Client: The target is a Dabb family protein from Eubacteriales.

Target sequence: MIRHIVAWAHQKGFSAEENQHNAQKVKETLEALKGQIEGVVELEVLIDPLDTSDKSVMLISLFASQAALAAYQVHPAHLEAAGFVKSVMEERICLDFDLG

Starting antibody Fv, numbered sequentially along each chain (H: heavy, L: light): VH: DVQLQESGPSLVKPSQTLSLTCSVTGDSITRYDWSWIRKFPGNRLEYMGYVNYLGVAVYNPSLKSRISITRDTSKNQYYLDLNSVTTEDTATYYCANGDELYWGQGTLVTVSA VL: DIVLTQSPATLSVTPGNSVSLSCRASQSVYHALHWYQQKSHESPRLLIKAASRRASGIPSRFSGSGSGTDFTLSINSVETEDFGMYFCQQDFSAIATFGGGTKLEIK

Folding the sequences together gives this model.
């Protein structure tokens, strides 16, 4: 199984209220993909960071295989969701681990 | 200091396959997405597609039946193949990283009999 | 496809004056709109990321504004090195699109 973790900062230029709204929409849009895309075992988006957090939004997901992760990355539903994420988030980091 | 450099033929005959290589230095191609973009005579830019950090490509629908973008992680290179070219494919071809911060110098490819 | 319409197509300016370049999107791209400069025989250079964030090393005379469908690149006190082509690009969709460009030339 593949652990796929992605984290972002908010883009500059949004108010705190806008950041909260954007983060909520990122969470809803990405979490909905679990029901739309085969091979997604777990998918959760965390949007309420503590002040000690370097990033503000985190996707933590689990995929059945590397092939499932690859198919997810190019799935039309994911590509559409990624468009919104890119429009409101920045400083993306990605961590992929093979859990065996 | 990511650097990209295109290489390949400058002249291709109609109906042939246009094949280009992008050589990347300064970072691993497994960390980012990598794009091909072309500029036609008259300054029109077209985003052709990209290969993602997992090696899977996404193509402009206008090119989907003719285009292939692949990579070789051992050489830190990625490639463009464009099949069945016509004179309308004459353009300057650029490779670029996925957020288009770094571009190659561009290579002019002329499609002519 | 998200169509980006740039205006004007050509903008003639005397160095030292200020200009604004327009980019309009056929549908909302939120802040996923970027500005590039391309001089003759050079590759494109990123000026502004995400509508308003100046890229590293870009002079402060360049600024971007707008969101949704209407975007502006402003150049205060144009310098001779600023002449060339300017393109907007959206990457809200999986396959990015570019505007037709604005040529900035000396008056």

Consultant: All structures and binding outcomes here are predictions, with no affinity measurements behind them.

Client: H:Y53 rests against the target's C94 and hydrogen-bonds to its D96; L:S93 grazes its K86. Suppose we had Y to W at position H:53 and S to A at L:93. Would the antibody bind more poorly?

Consultant: Yes, far more poorly, by prediction. No reliable binding arrangement emerges, so the start remains the reference. Tryptophan is bulkier and lacks the hydroxyl that suits D96, a plausible but unisolated cause.

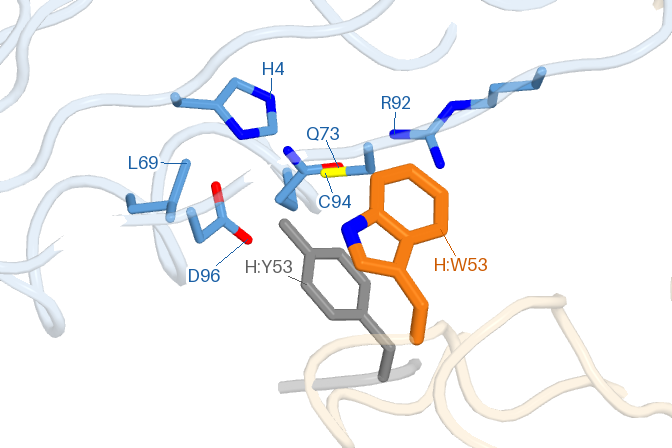
Y to W at position H:53 near the target's C94 and D96, with old side chain gray, new orange and target blue. Here and below, any dashes link polar atoms that lie close in one sampled model; the text follows the consensus of the predictions, so the two can differ.

Client: H:Y50 brushes the target's L79, and L:F92 lies against its helix at G83, F84 and S87. True or false: Y to F at position H:50, Y to D at H:53 and F to M at L:92 would boost affinity.

Consultant: False; predicted affinity falls sharply, and the complex is uncertain. Aspartate near the target's D96 could bring repulsion.

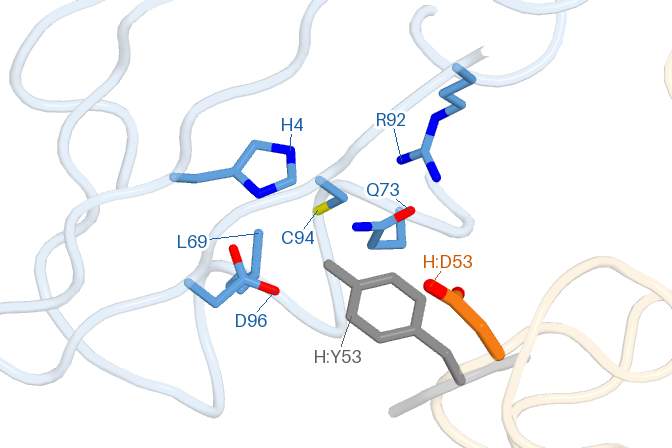
Y to D at position H:53 near the target's R92, C94 and D96.

Client: L:A32 touches the target's S87, and L:D91 makes a backbone hydrogen bond with its K86. Would A to V at position L:32, D to T at L:91 and F to L at L:92 disrupt binding?

Consultant: Yes, modelled binding is weaker. The first two positions keep their contacts, but L:L92 retains only the target's G83. A flat ring probably covers this helix better.

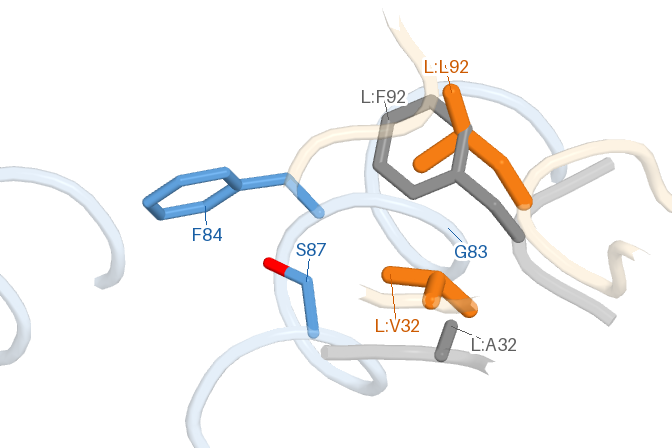
F to L at position L:92 and A to V at L:32, beside the target's G83, F84 and S87.

Client: L:Y30 hydrogen-bonds to the target's K25 and contacts its F84 and S87; L:H31 meets its F14. Tell me whether Y to V at position L:30 and H to R at L:31 affect binding.

Consultant: They don't appear to in the prediction, and the reference stands. L:V30 keeps only the target's S87, while L:R31 still meets F14. The K25 bond seems dispensable, unless arginine compensates.

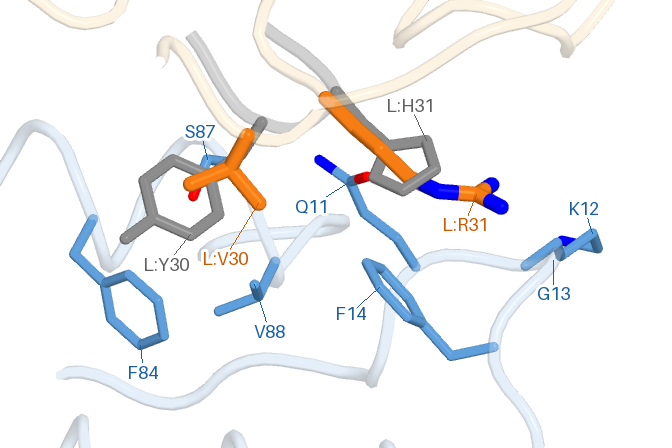
Y to V at position L:30 and H to R at L:31, near the target's F14, F84 and S87.

Client: H:V56 sits against the target's V74. How is recognition affected by those same two mutations plus V to G at position H:56 and F to Y at L:92?

Consultant: Predicted recognition improves, making this mutant the reference. L:Y92 keeps the helix contacts. H:G56 only skims the target's V74, while H:V58 gains its L79. Since the earlier pair was neutral, glycine letting the loop settle, the added hydroxyl, or both may be responsible.

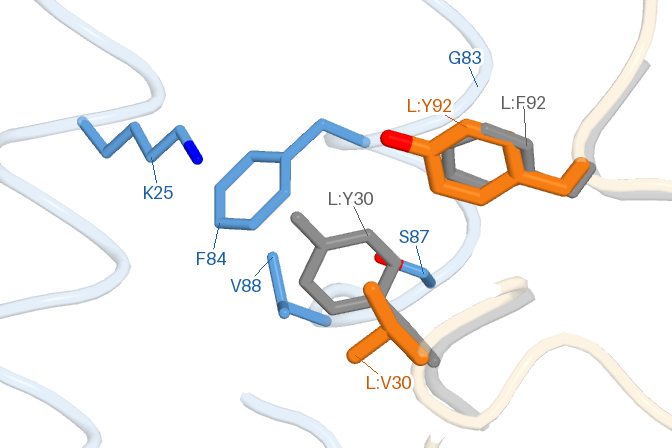
F to Y at position L:92 and Y to V at L:30, near the target's K25, F84 and S87.

Client: H:Y53 now leans on the target's Q73, still bonded to its D96. Could Y to E at position H:50, Y to H at H:53 and Y to H at L:92 cost some grip?

Consultant: Yes, the predicted grip loosens greatly, with no dependable placement. Histidine may be too short to reach the target's D96, and glutamate seems ill suited beside its hydrophobic L79.

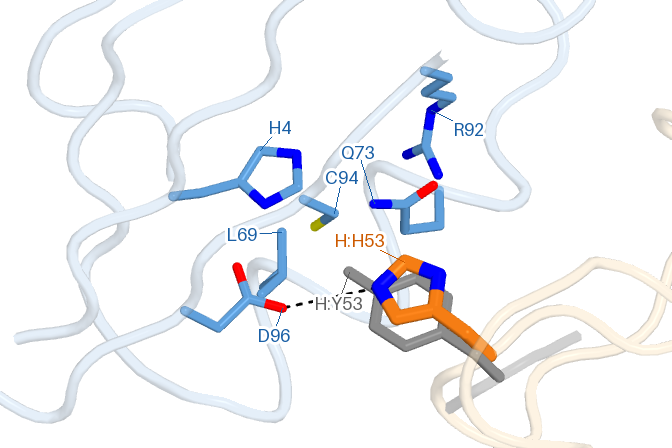
Y to H at position H:53 near the target's Q73 and D96.

Client: Suppose those tyrosines changed differently: Y to F at position H:50, Y to V at H:53 and Y to W at L:92. Would binding be poorer?

Consultant: Yes, much poorer in the prediction, again without a trustworthy complex. Valine cannot hydrogen-bond to the target's D96, though the other mutations may contribute.

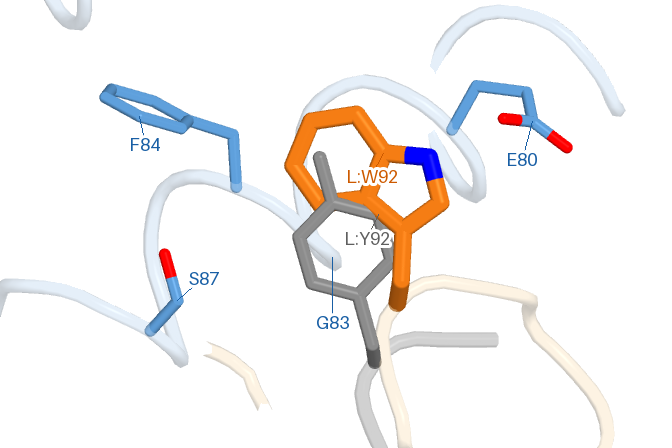
Y to W at position L:92 beside the target's G83, F84 and S87.

Client: L:V30 and L:A32 press on the target's S87, which L:V29 just grazes. True or false: Y to R at position H:53, V to I at both L:29 and L:30, and A to G at L:32 would raise affinity.

Consultant: False; computed affinity drops steeply. L:I30 adds the target's F84, but L:G32 nearly loses S87. H:R53 ends up near the target's R92, so repulsion may outweigh any attraction to D96.

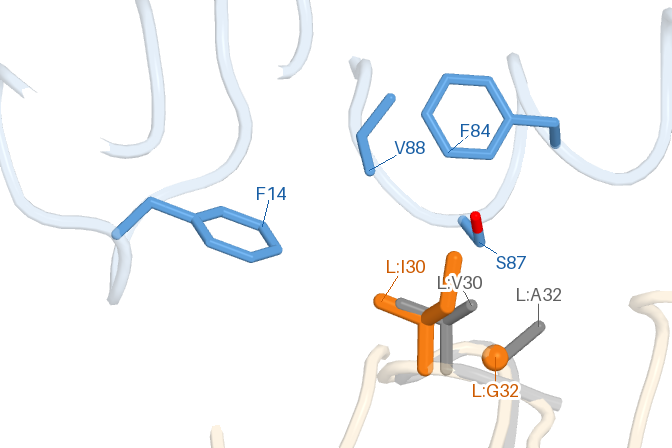
V to I at position L:30 and A to G at L:32, near the target's F84 and S87.

Client: Would Y to W at position H:50, Y to R at H:53, A to G at L:32 and S to L at L:93 disrupt binding?

Consultant: Yes, predicted binding is severely disrupted. H:W50 sits more firmly on the target's L79, but L:L93 finds no lasting partner. The neighbouring positive charges and thinned S87 contact recur, leaving both suspect.

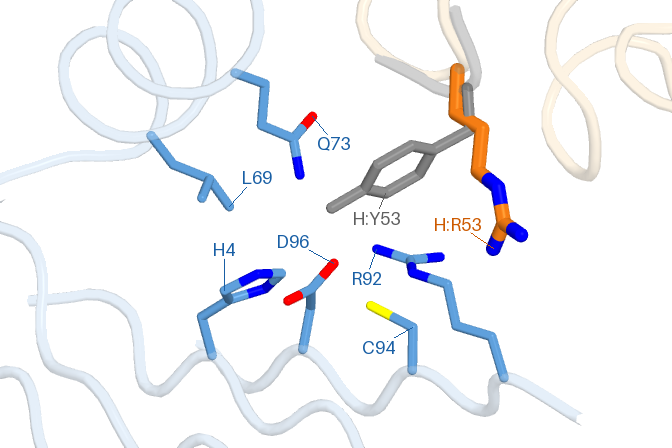
Y to R at position H:53 near the target's R92 and D96.

Client: H:N52 lightly touches the target's Q73 and V74. Tell me whether Y to F at position H:50, N to F at H:52, D to S at L:91 and Y to W at L:92 affect binding.

Consultant: They seem to: modelled binding weakens. H:F52 covers the target's Q73, V74 and L79, but H:F50 drifts off and H:V58 loses V74. Both light-chain positions keep their contacts. The new ring may crowd out its neighbours.

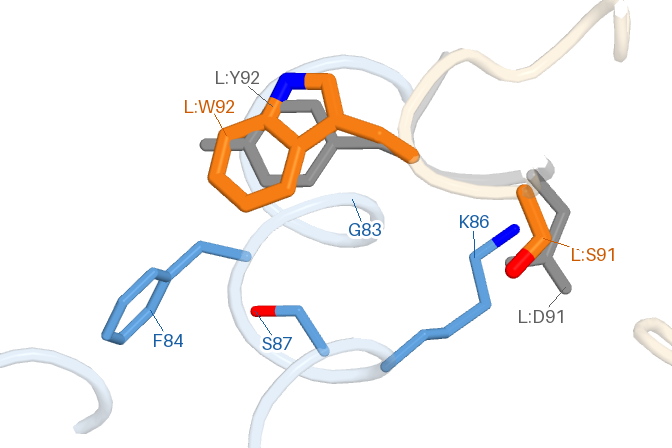
Y to W at position L:92 and D to S at L:91, along the target's G83, F84, K86 and S87.

Client: H:L54 lies on the target's L69 and A70. Help me understand how Y to F at position H:53, L to Y at H:54, G to A at H:56 and R to K at L:31 affect recognition.

Consultant: Predicted recognition suffers badly. H:F53 only grazes the target's R92, while H:Y54 takes over the D96 bond. H:A56 contacts the target's V74, and L:K31 loses F14. Apparently a hydroxyl supplied from next door is not enough.

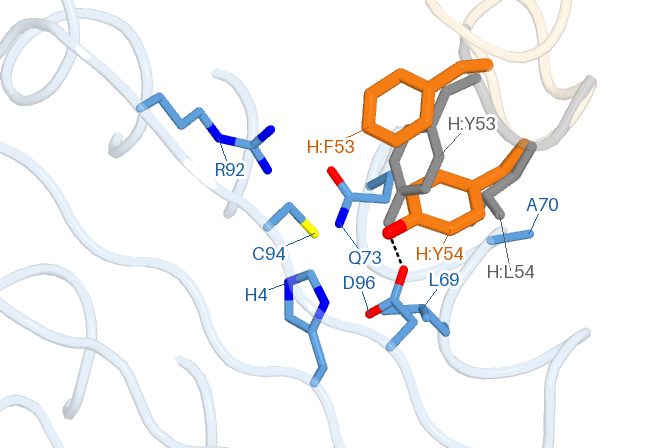
L to Y at position H:54 and Y to F at H:53, near the target's L69, Q73 and D96.

Client: With H:Y53 retained, could Y to N at position H:50 and L to Y at H:54 cost some grip?

Consultant: Yes, the computed grip is far looser. H:Y54 hydrogen-bonds to the target's H4 and D96, but H:Y53 loses Q73 and D96, and H:N50 has no stable contact. The tyrosines may compete, so new bonds need not mean a net gain.

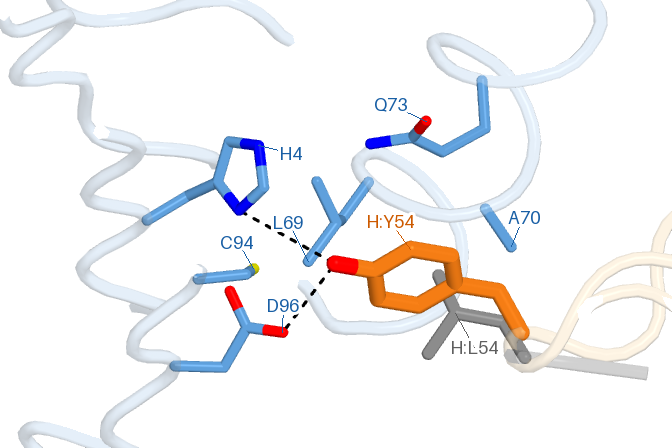
L to Y at position H:54 near the target's H4, L69 and D96.

Client: H:G56 skims the target's V74, and L:Y92 covers its G83, F84 and S87. Suppose we had Y to K at position H:53, G to L at H:56, V to I at L:30 and Y to D at L:92. Would binding be poorer?

Consultant: Yes, it is predicted to be far poorer, with no credible docking. Losing an aromatic contact on each chain is a likely reason.

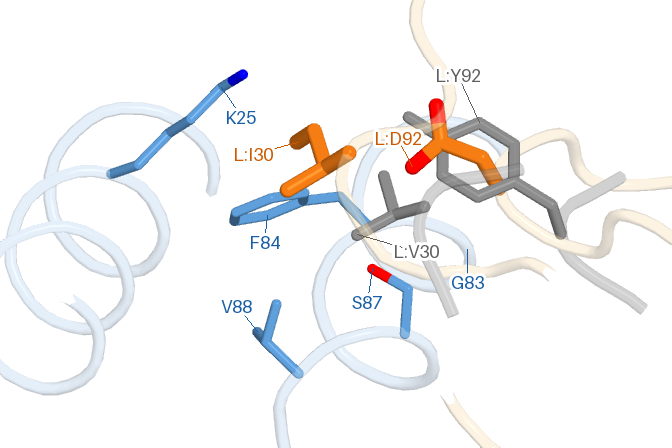
Y to D at position L:92 and V to I at L:30, near the target's G83, F84 and S87.

Client: L:V29 scarcely reaches the target's S87, and L:S52 has no regular partner. True or false: V to I at position L:29 and S to I at L:52 would boost affinity.

Consultant: True, predicted affinity rises, and this becomes the reference. L:I29 remains peripheral, L:I52 brushes the target's K12 and G13, and L:R31 gains a hydrogen bond to the G13 backbone. The benefit may be indirect, through positioning that arginine.

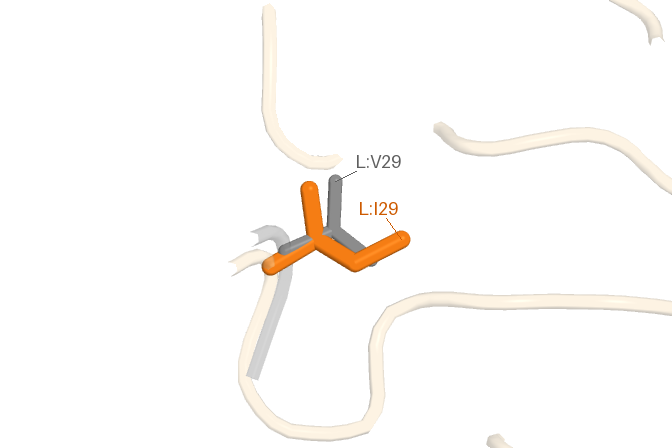
V to I at position L:29, with no target residue close enough to show.

Client: Given those contacts, would N to Y at position H:52, Y to D at H:53, R to L at L:31 and I to H at L:52 disrupt binding?

Consultant: Yes, heavily, according to the prediction, and the arrangement is unresolved. The side chains that bonded to the target's D96 and G13 are both gone, which could explain it.

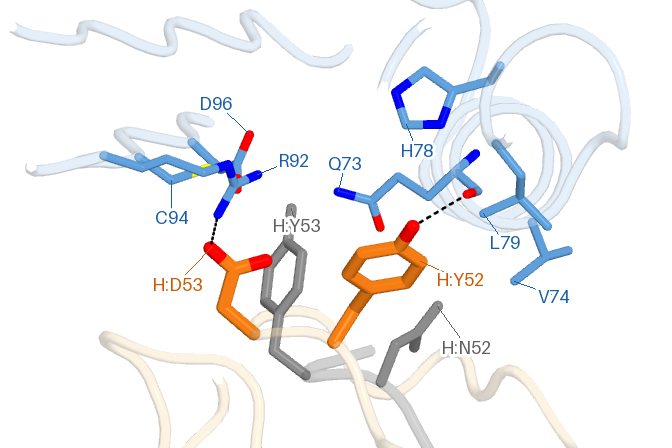
Y to D at position H:53 and N to Y at H:52, near the target's Q73, V74 and D96.

Client: Tell me whether N to D at position H:52, Y to R at H:53, I to S at L:52 and Y to F at L:92 affect binding.

Consultant: They seem to: predicted binding weakens greatly. H:D52 and L:F92 preserve their contacts, but H:R53 again approaches the target's R92. L:S52 disengages and L:R31 loses its G13 bond, hinting that L:I52 supports it.

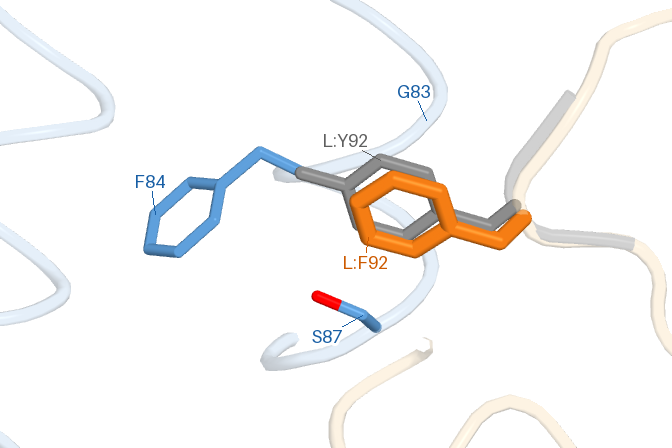
Y to F at position L:92 beside the target's G83, F84 and S87.

Client: L:R31 contacts the target's G13 and F14, and L:R53 forms a salt bridge with its E90. What would R to V at position L:31 and R to I at L:53 do to recognition?

Consultant: Modelled recognition suffers. L:V31 keeps the target's F14, L:I53 meets K12 and L:A50 gains Q11, but the G13 bond and salt bridge vanish. Nonpolar contacts seem a poor exchange along these polar loops.

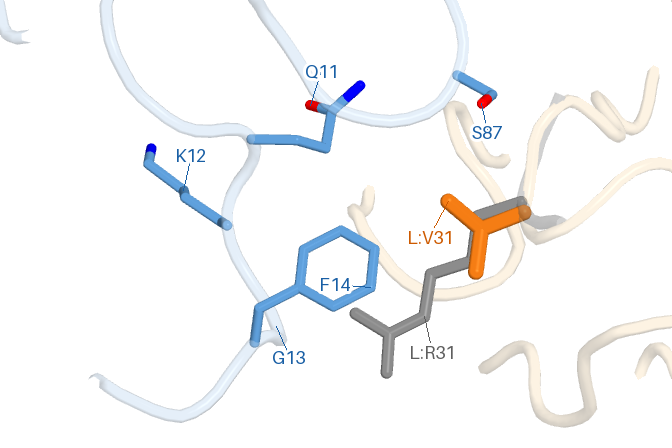
R to V at position L:31 near the target's G13 and F14.

Client: H:L54 touches the target's L69 and A70, while H:G98 makes no steady contact. Could L to M at position H:54, G to D at H:98 and R to Q at L:53 cost some grip?

Consultant: No, the predicted grip tightens, giving a new reference. H:M54 keeps the target's L69 and A70, L:Q53 hydrogen-bonds to E90, and H:Y53 gains a bond to Q73. Flexible methionine may let that tyrosine settle. H:D98 stays out of contact, so any contribution is unexplained.

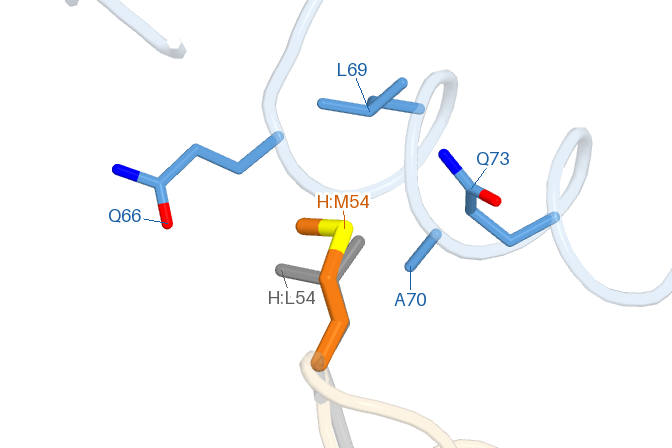
L to M at position H:54 near the target's L69, A70 and Q73.

Client: Which design is best overall, and what does this target want?

Consultant: That latest mutant, predicted to bind far better than the start, with a confidently modelled interface.

Final sequence: VH: DVQLQESGPSLVKPSQTLSLTCSVTGDSITRYDWSWIRKFPGNRLEYMGYVNYMGGAVYNPSLKSRISITRDTSKNQYYLDLNSVTTEDTATYYCANDDELYWGQGTLVTVSA VL: DIVLTQSPATLSVTPGNSVSLSCRASQSIVRALHWYQQKSHESPRLLIKAAIQRASGIPSRFSGSGSGTDFTLSINSVETEDFGMYFCQQDYSAIATFGGGTKLEIK

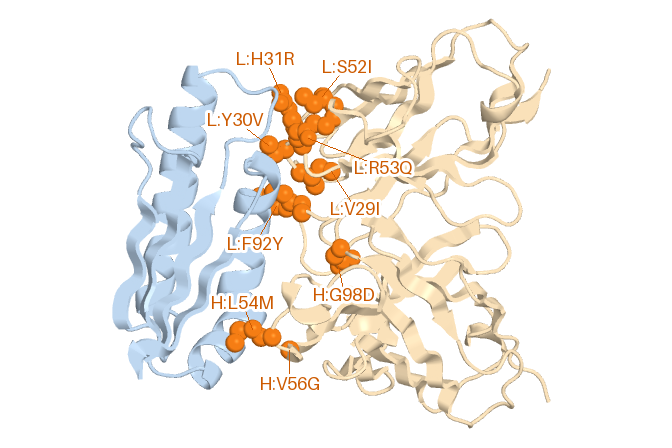
The final complex, target pale blue and binder pale orange, with side chains that differ from the start as orange spheres.

Consultant: On the heavy chain, the predictions favor tyrosine at H:53, hydrogen-bonding to the target's Q73 and D96. Every mutant replacing it fares far worse, although each carries other mutations. They also favor a flexible hydrophobic residue at H:54 against the target's L69 and A70, glycine at H:56, and H:V58 on its V74 and L79.

On the light chain, they favor an aromatic ring at L:92 over the target's G83, F84 and S87, accompanied by L:V30, L:A32, L:A94 and the L:91 backbone bond to K86. The target's loops suit hydrogen-bond donors: L:R31 for G13, perhaps supported by L:I52, and L:53 for E90, where charge appears optional.

They disfavor charged residues at H:53, a competing tyrosine at H:54, a bulky ring at H:52, and trading the light chain's polar loop contacts for nonpolar ones. Because the mutations come in groups, these individual preferences remain inferences.